The target was a YlbF family regulator from Bacillota.

Target sequence: MTSEEIIKMAFELGNAVAQSEEIEGLKASQARVSQDHIAYDLIMSYQDAKSKMENKLQDGLSLGQAEQANLKNLEQELKSNSIINELMAAQEKFDNLMQAVYFAMNQALSGGCSSGCDSCGGSCNM

Starting binder sequence: SFLFFYLTQALPNAPEDVEVIIIFAAMMSPRKGRRLMREVRRLLKEKPEPSEDEYVREVLKVAQ

Predicted structure:
Amino acid sequence: MTSEEIIKMAFELGNAVAQSEEIEGLKASQARVSQDHIAYDLIMSYQDAKSKMENKLQDGLSLGQAEQANLKNLEQELKSNSIINELMAAQEKFDNLMQAVYFAMNQALSGGCSSGCDSCGGSCNM
Amino acid sequence: SFLFFYLTQALPNAPEDVEVIIIFAAMMSPRKGRRLMREVRRLLKEKPEPSEDEYVREVLKVAQ
Repeated sequence: MTSEEIIKMAFELGNAVAQSEEIEGLKASQARVSQDHIAYDLIMSYQDAKSKMENKLQDGLSLGQAEQANLKNLEQELKSNSIINELMAAQEKFDNLMQAVYFAMNQALSGGCSSGCDSCGGSCNM
Repeated sequence: SFLFFYLTQALPNAPEDVEVIIIFAAMMSPRKGRRLMREVRRLLKEKPEPSEDEYVREVLKVAQ
């Protein structure tokens, strides 16, 4: 079986996931976030702050006290926003589905013994 | 942990067949997922309706 044929089978799996209740929940919660200016601005500010932190660490720089405090404040605001909490719950359900898919694939590859947790792209719980 | 949300924001007017690409990007490492999204964005600029085979080739290229 060629790599191209394997990837085409993975597209069929991806299409099944795209029709899942988990994806429908993600789409619904994302729409609510996108329509609420407070929730949208907060989640985008958090992504911007996280991206800036990651770039600094890759450049060998450290995060200053003010930057760390800002990230901590944004995380507290995320946790207190009910619309964002619904998105977080939907994301967790999707993550759980994807972990089950990874587990099934690992079981098929290893014959029922998971010995290489990094073989699927460096995630430590695989 | 808002990866799927951020990936969908990267392609705000994507057709339904790109949802599978977003799912693949979410399953990859963050670096490879971002690379896949960049390559698909480039493909969509060149061809408004790429075939499934064209998407498969982009996934295969990034998986290497």

All structures and binding outcomes described here were computed predictions, not measurements.

## Mutant 1: Phe2→Tyr and Phe5→Lys

Binder Phe2, in the N-terminal loop, lay against target Ile43, Tyr46, Ile84, Leu87 and Met88. Binder Phe5, in helix 1, contacted target Gln30, Val33, Tyr40, Ile43 and Leu87. With Phe2→Tyr and Phe5→Lys, binding was expected to be weaker than the starting design's. No reliable binding position emerged, perhaps because this largely hydrophobic surface could not accommodate a hydroxyl or a charge.

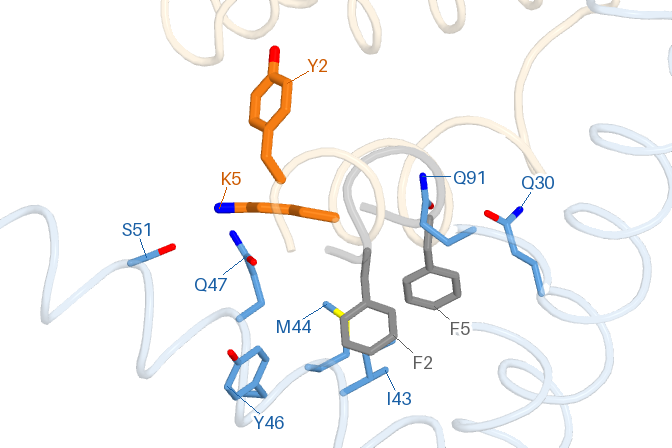
Phe2→Tyr and Phe5→Lys overlaid on the earlier pose, with old side chains gray, new ones orange and target residues, including Gln30, Ile43 and Tyr46, blue. Here and below, any dashes link polar atoms that lie close in one sampled model; the text counts only contacts that most of the models share.

## Mutant 2: Glu19→Leu and Ala63→Ser

Binder Glu19, in helix 2, formed a salt bridge with target Lys27, while binder Ala63, in helix 4, had no consistent contact. In the prediction, the pair seemed to hurt binding. The complex became uncertain, possibly through loss of the salt bridge, although neither substitution was tested alone.

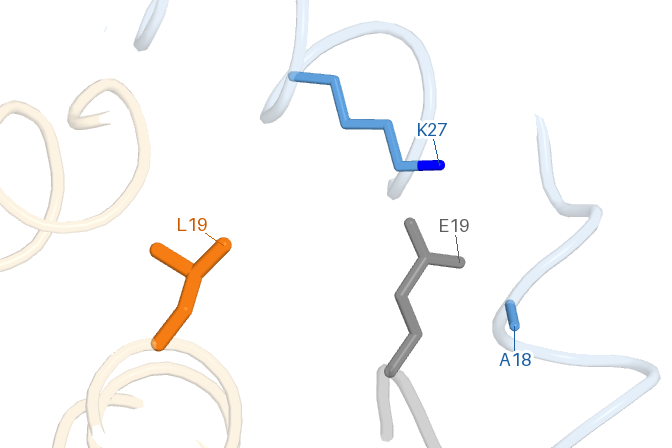
Glu19→Leu overlaid on the earlier pose, beside target Ala18 and Lys27.

## Mutant 3: Val56→Met

Binder Val56, in helix 4, rested against target Ile7, Lys8 and Phe11. Val56→Met was modelled as an affinity-reducing change. The binder could not be placed reliably, suggesting that this spot suited compact valine better than long, flexible methionine.

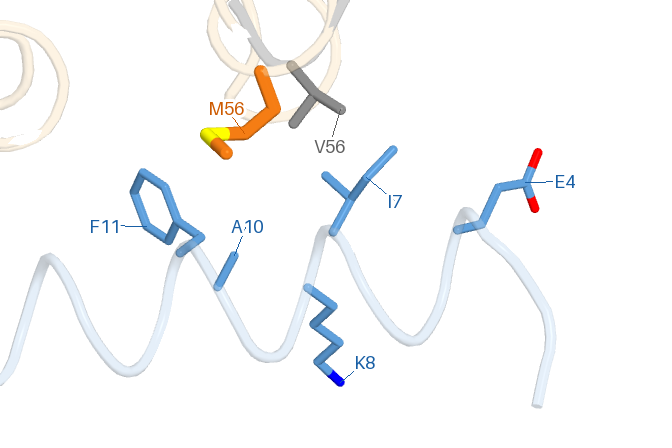
Val56→Met with target Ile7, Lys8 and Phe11.

## Mutant 4: Thr8→Leu and Phe24→Tyr

Binder Thr8, in helix 1, grazed target Gln30, and binder Phe24, in helix 2, met target Ala10 and Phe11. The computed verdict on these substitutions was reduced binding. No clear binding mode remained. Burying tyrosine's hydroxyl may have been costly, but the leucine could also have contributed.

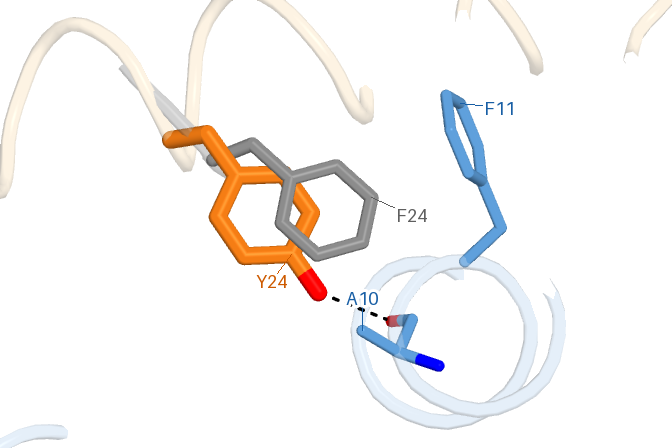
Phe24→Tyr with target Ala10 and Phe11.

## Mutant 5: Phe24→Tyr and Ser29→Ala

Phe24→Tyr again altered the ring facing target Ala10 and Phe11, now alongside a substitution at binder Ser29, a loop residue without lasting contacts. Binding was expected to be weaker than for the best design so far, still the starting sequence. Placement was again uncertain, which cast suspicion on the shared tyrosine without isolating it.

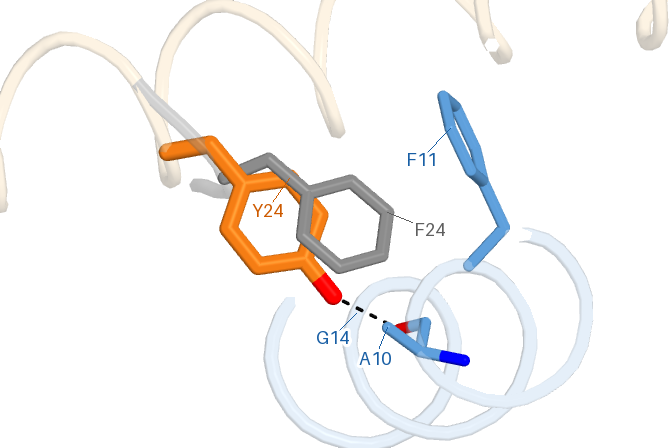
Phe24→Tyr with target Ala10, Phe11 and Gly14.

## Mutant 6: Asp53→Trp and Tyr55→Ile

In helix 4, binder Asp53 formed a salt bridge with target Lys8 and sat near the like-charged target Glu4. Binder Tyr55 leaned on target Phe11. As modelled, replacing both seemed to hurt binding. No dependable complex formed; losing the charge pair or the aromatic contact may have outweighed any relief from repulsion.

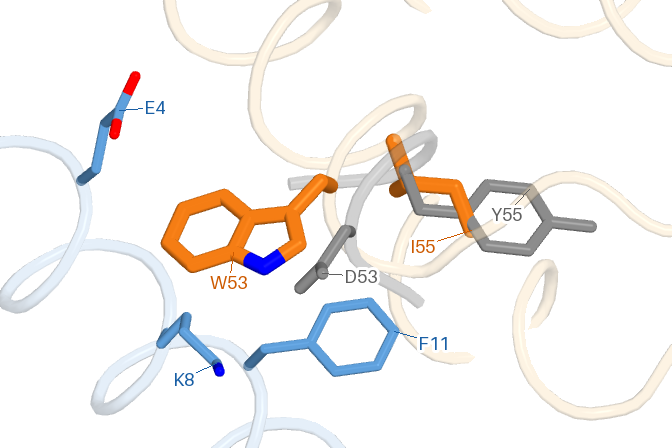
Asp53→Trp and Tyr55→Ile with target Glu4, Lys8 and Phe11.

## Mutant 7: Phe5→Thr

Binder Phe5 nestled among target Val33, Tyr40, Ile43 and Leu87, its backbone hydrogen-bonded to target Gln30. Phe5→Thr alone was predicted to reduce affinity. The binder had no well-defined position, probably because small, polar threonine could not fill the ring's hydrophobic pocket.

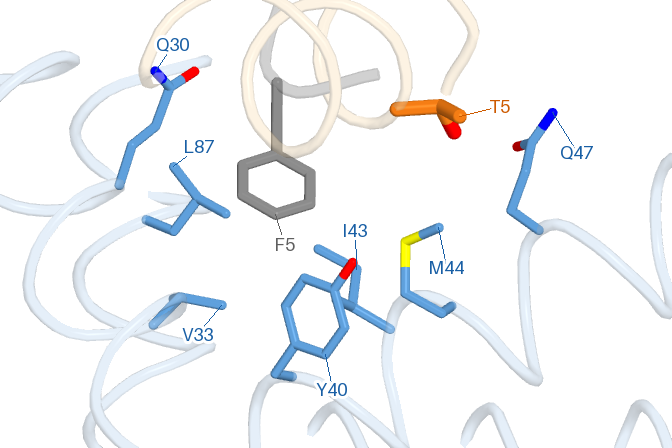
Phe5→Thr overlaid on the earlier pose, among target Gln30, Val33, Tyr40, Ile43 and Leu87.

## Mutant 8: Thr8→His and Met27→Phe

Binder Thr8 only brushed target Gln30. Binder Met27, in helix 2, touched target Met98 and Tyr102, with a backbone hydrogen bond to the latter. The predicted verdict on the pair was reduced binding. The arrangement was unresolved. A rigid ring might have fitted less readily than methionine, though the histidine's effect could not be separated.

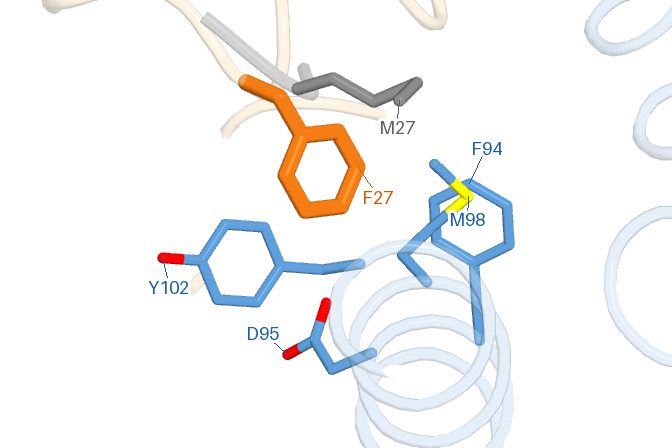
Met27→Phe with target Phe94, Met98 and Tyr102.

## Mutant 9: Ile21→Phe

Binder Ile21, in helix 2, sat against target Phe11. For Ile21→Phe, expected binding fell below that of the best design so far. No trustworthy pose resulted. Aromatic rings can stack favorably, but there may have been too little room here.

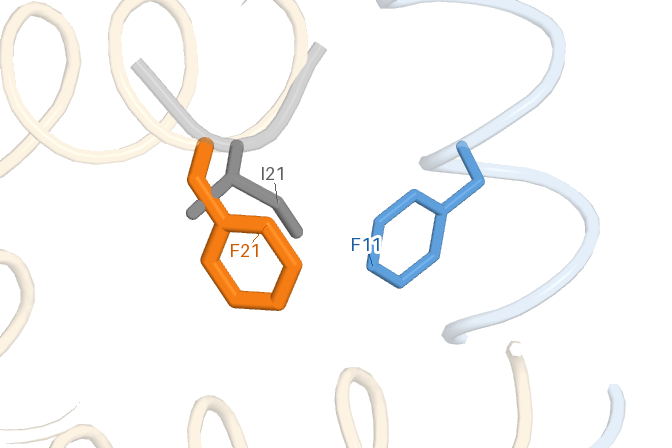
Ile21→Phe beside target Phe11.

## Mutant 10: Ile23→Ala

Binder Ile23, in helix 2, contacted the target's Val17, Ala18 and Ile23. In the prediction, Ile23→Ala seemed to help binding greatly, and this mutant became the best design so far.

The alanine only skimmed target Met98, but contacts shifted elsewhere. Binder Gln9 gained a hydrogen bond to target Tyr40, binder Asp17 reached target Gly14, and binder Glu16 replaced Glu19 in the salt bridge to target Lys27. Target Gln30 lost its contact with binder Phe4 and its hydrogen bond to the binder's Phe5 backbone. Removing bulk probably let helix 2 settle differently against the target.

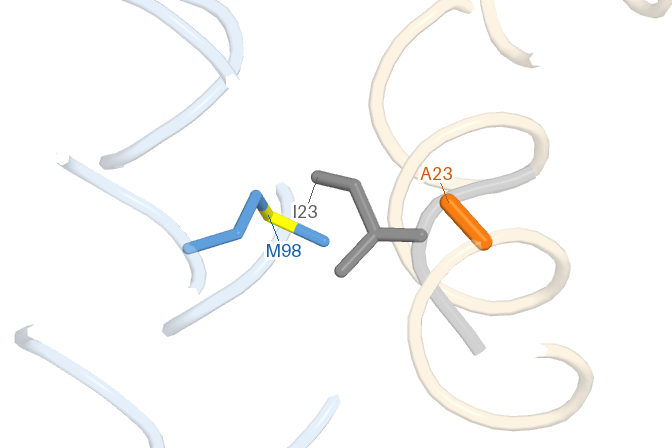
Ile23→Ala near target Met98, with the old binder overlaid on the new pose.

## Mutant 11: Phe5→Ser and Tyr6→Ile

In the design carrying Ala23, binder Phe5 still occupied its pocket, and neighboring Tyr6 touched target Met44 and Gln47. Together, these substitutions were computed to be affinity-reducing. The serine hydrogen-bonded to target Gln30, the isoleucine found no stable partner, and binder Phe2 lost contact with target Tyr46, Leu78 and Ile84. A polar contact apparently could not replace the aromatic packing that held the N-terminus.

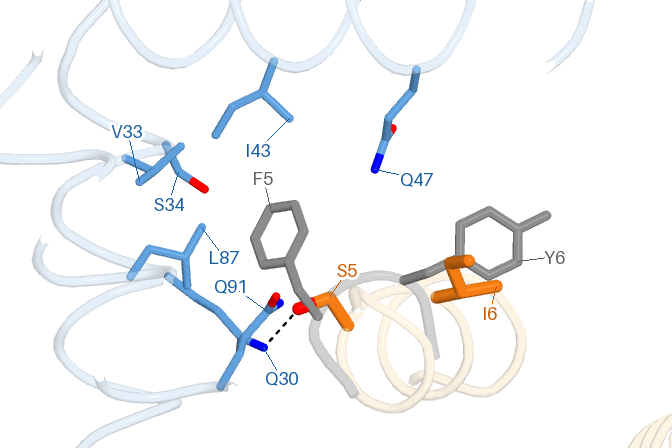
Phe5→Ser and Tyr6→Ile with target Gln30, Val33, Ile43, Gln47 and Leu87.

## Mutant 12: Phe24→Leu and Met28→Phe

In helix 2, binder Phe24 now faced target Met98 and Val101, and binder Met28 met target Tyr102. The modelled verdict on this pair was reduced binding. The leucine reached only target Met98, while the new phenylalanine kept target Tyr102. Binder Tyr6 and Gln9 also lost target Met44 and Tyr40, respectively, suggesting that altered packing on helix 2 disturbed helix 1.

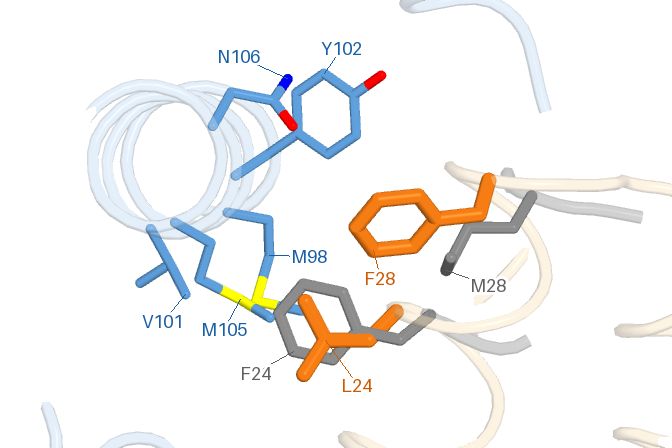
Phe24→Leu and Met28→Phe with target Met98, Val101 and Tyr102.

## Mutant 13: Arg34→Phe and Asp53→Phe

Binder Arg34, in helix 3, lightly touched target Asn55 and Gln58, and binder Asp53 still paired with target Lys8. With both replaced, binding was expected to be far weaker than for the best design so far. The binder lacked a credible position. Losing the salt bridge was a plausible cause, as in mutant 6, though neither mutant isolated it.

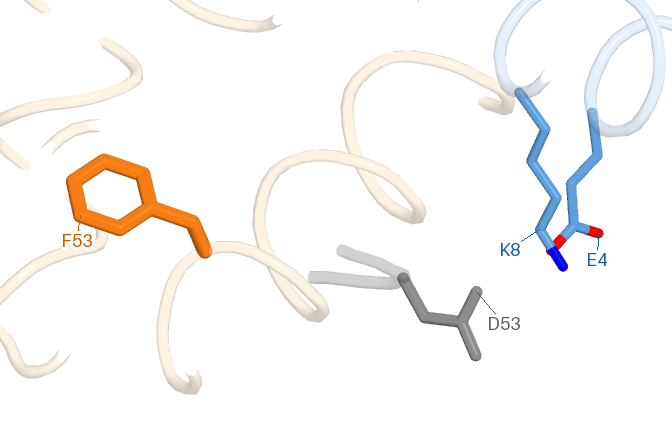
Asp53→Phe overlaid on the earlier pose, near target Glu4 and Lys8.

## Mutant 14: Glu19→Leu and Glu58→Ile

Neither binder Glu19 nor binder Glu58, in helix 4, had a persistent target contact at this stage. As computed, the substitutions seemed to help binding, and both were carried forward. Neither new side chain engaged the target, so direct contacts did not explain the gain. Elsewhere, binder Phe5 regained its backbone hydrogen bond to target Gln30, and binder Val56 met target Lys8. Unlike in mutant 2, Glu19→Leu had no salt bridge to break.

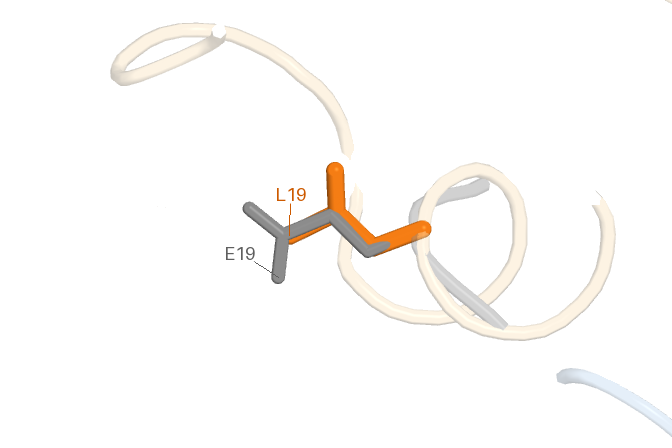
Glu19→Leu, with no target residue near enough to be drawn.

## Mutant 15: Tyr6→Arg and Glu52→Asp

Binder Tyr6 rested on target Met44, while binder Glu52, in helix 4, grazed target Lys8 and Phe11. The pair was predicted to enhance affinity, and both substitutions were kept. The arginine lay against target Gln47, the aspartate had no regular contact, and binder Phe4 gained a backbone hydrogen bond to target Gln91. A long, polar side chain may have suited the pocket's rim, but credit belonged to the pair.

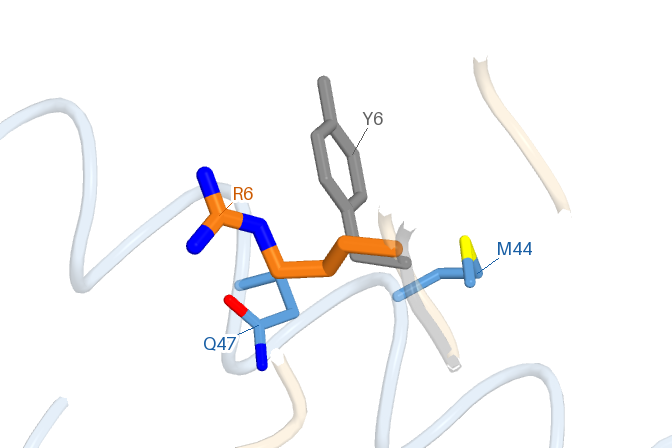
Tyr6→Arg with target Met44 and Gln47.

## Mutant 16: Thr8→Tyr and Ile21→Met

Binder Thr8 made marginal contact with target Gln30, and binder Ile21 sat against target Ala10 and Phe11. The computed verdict on these substitutions was reduced binding. The tyrosine engaged target Gln30 more fully and the methionine kept isoleucine's partners, so the contacts did not explain the decline.

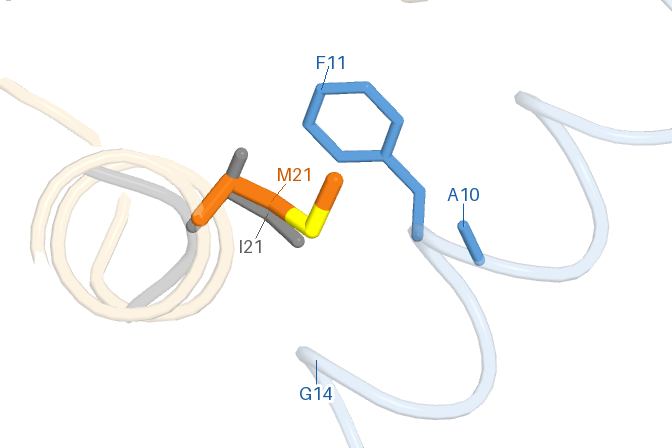
Ile21→Met with target Ala10, Phe11 and Gly14.

## The final design

Mutant 15 was the best overall, carrying Tyr6→Arg, Glu19→Leu, Ile23→Ala, Glu52→Asp and Glu58→Ile. Its interface was modelled with confidence, and its predicted binding was far better than the starting design's.

Final binder sequence: SFLFFRLTQALPNAPEDVLVIIAFAAMMSPRKGRRLMREVRRLLKEKPEPSDDEYVRIVLKVAQ

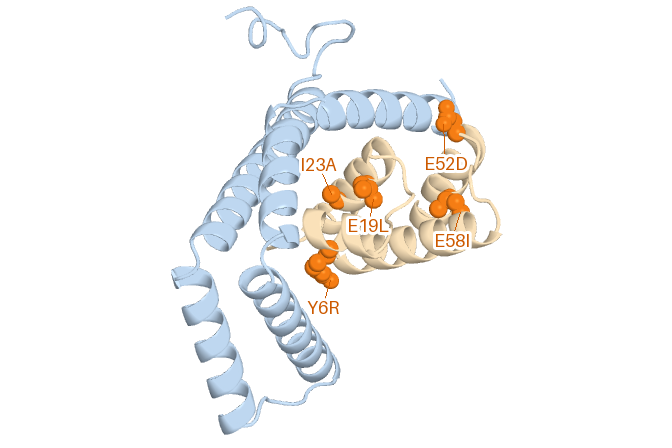
The final complex, with the target pale blue, the binder pale orange and side chains differing from the start as orange spheres.

## What this target wants

The predictions favored aromatic anchors at the binder's N-terminus: Phe2 and Phe5 in the hydrophobic patch around target Leu87, and Phe4 against target Ile23, Leu26 and Phe94. Every mutant with a polar or charged residue at binder position 5 fared worse, whereas position 6 accepted arginine.

Along binder helix 2, they most clearly favored a small side chain at position 23, where alanine finally lay against target Phe94. Around it, binder Val20, Ile21, Phe24, Met27 and Met28 supplied hydrophobic contacts, reaching target Phe11, Met98, Val101 and Tyr102. On binder helix 4, Tyr55, Val56, Val59 and Leu60 covered the surface around target Ile7 and Phe11. Enlarging binder Ile21 or Val56 was disfavored, as was every pair that replaced binder Phe24.

The favored design also had acidic binder residues, Glu16 and Asp53, opposite target Lys27 and Lys8. The predictions argued against trading an engaged salt bridge for hydrophobic bulk, although that evidence came only from paired substitutions.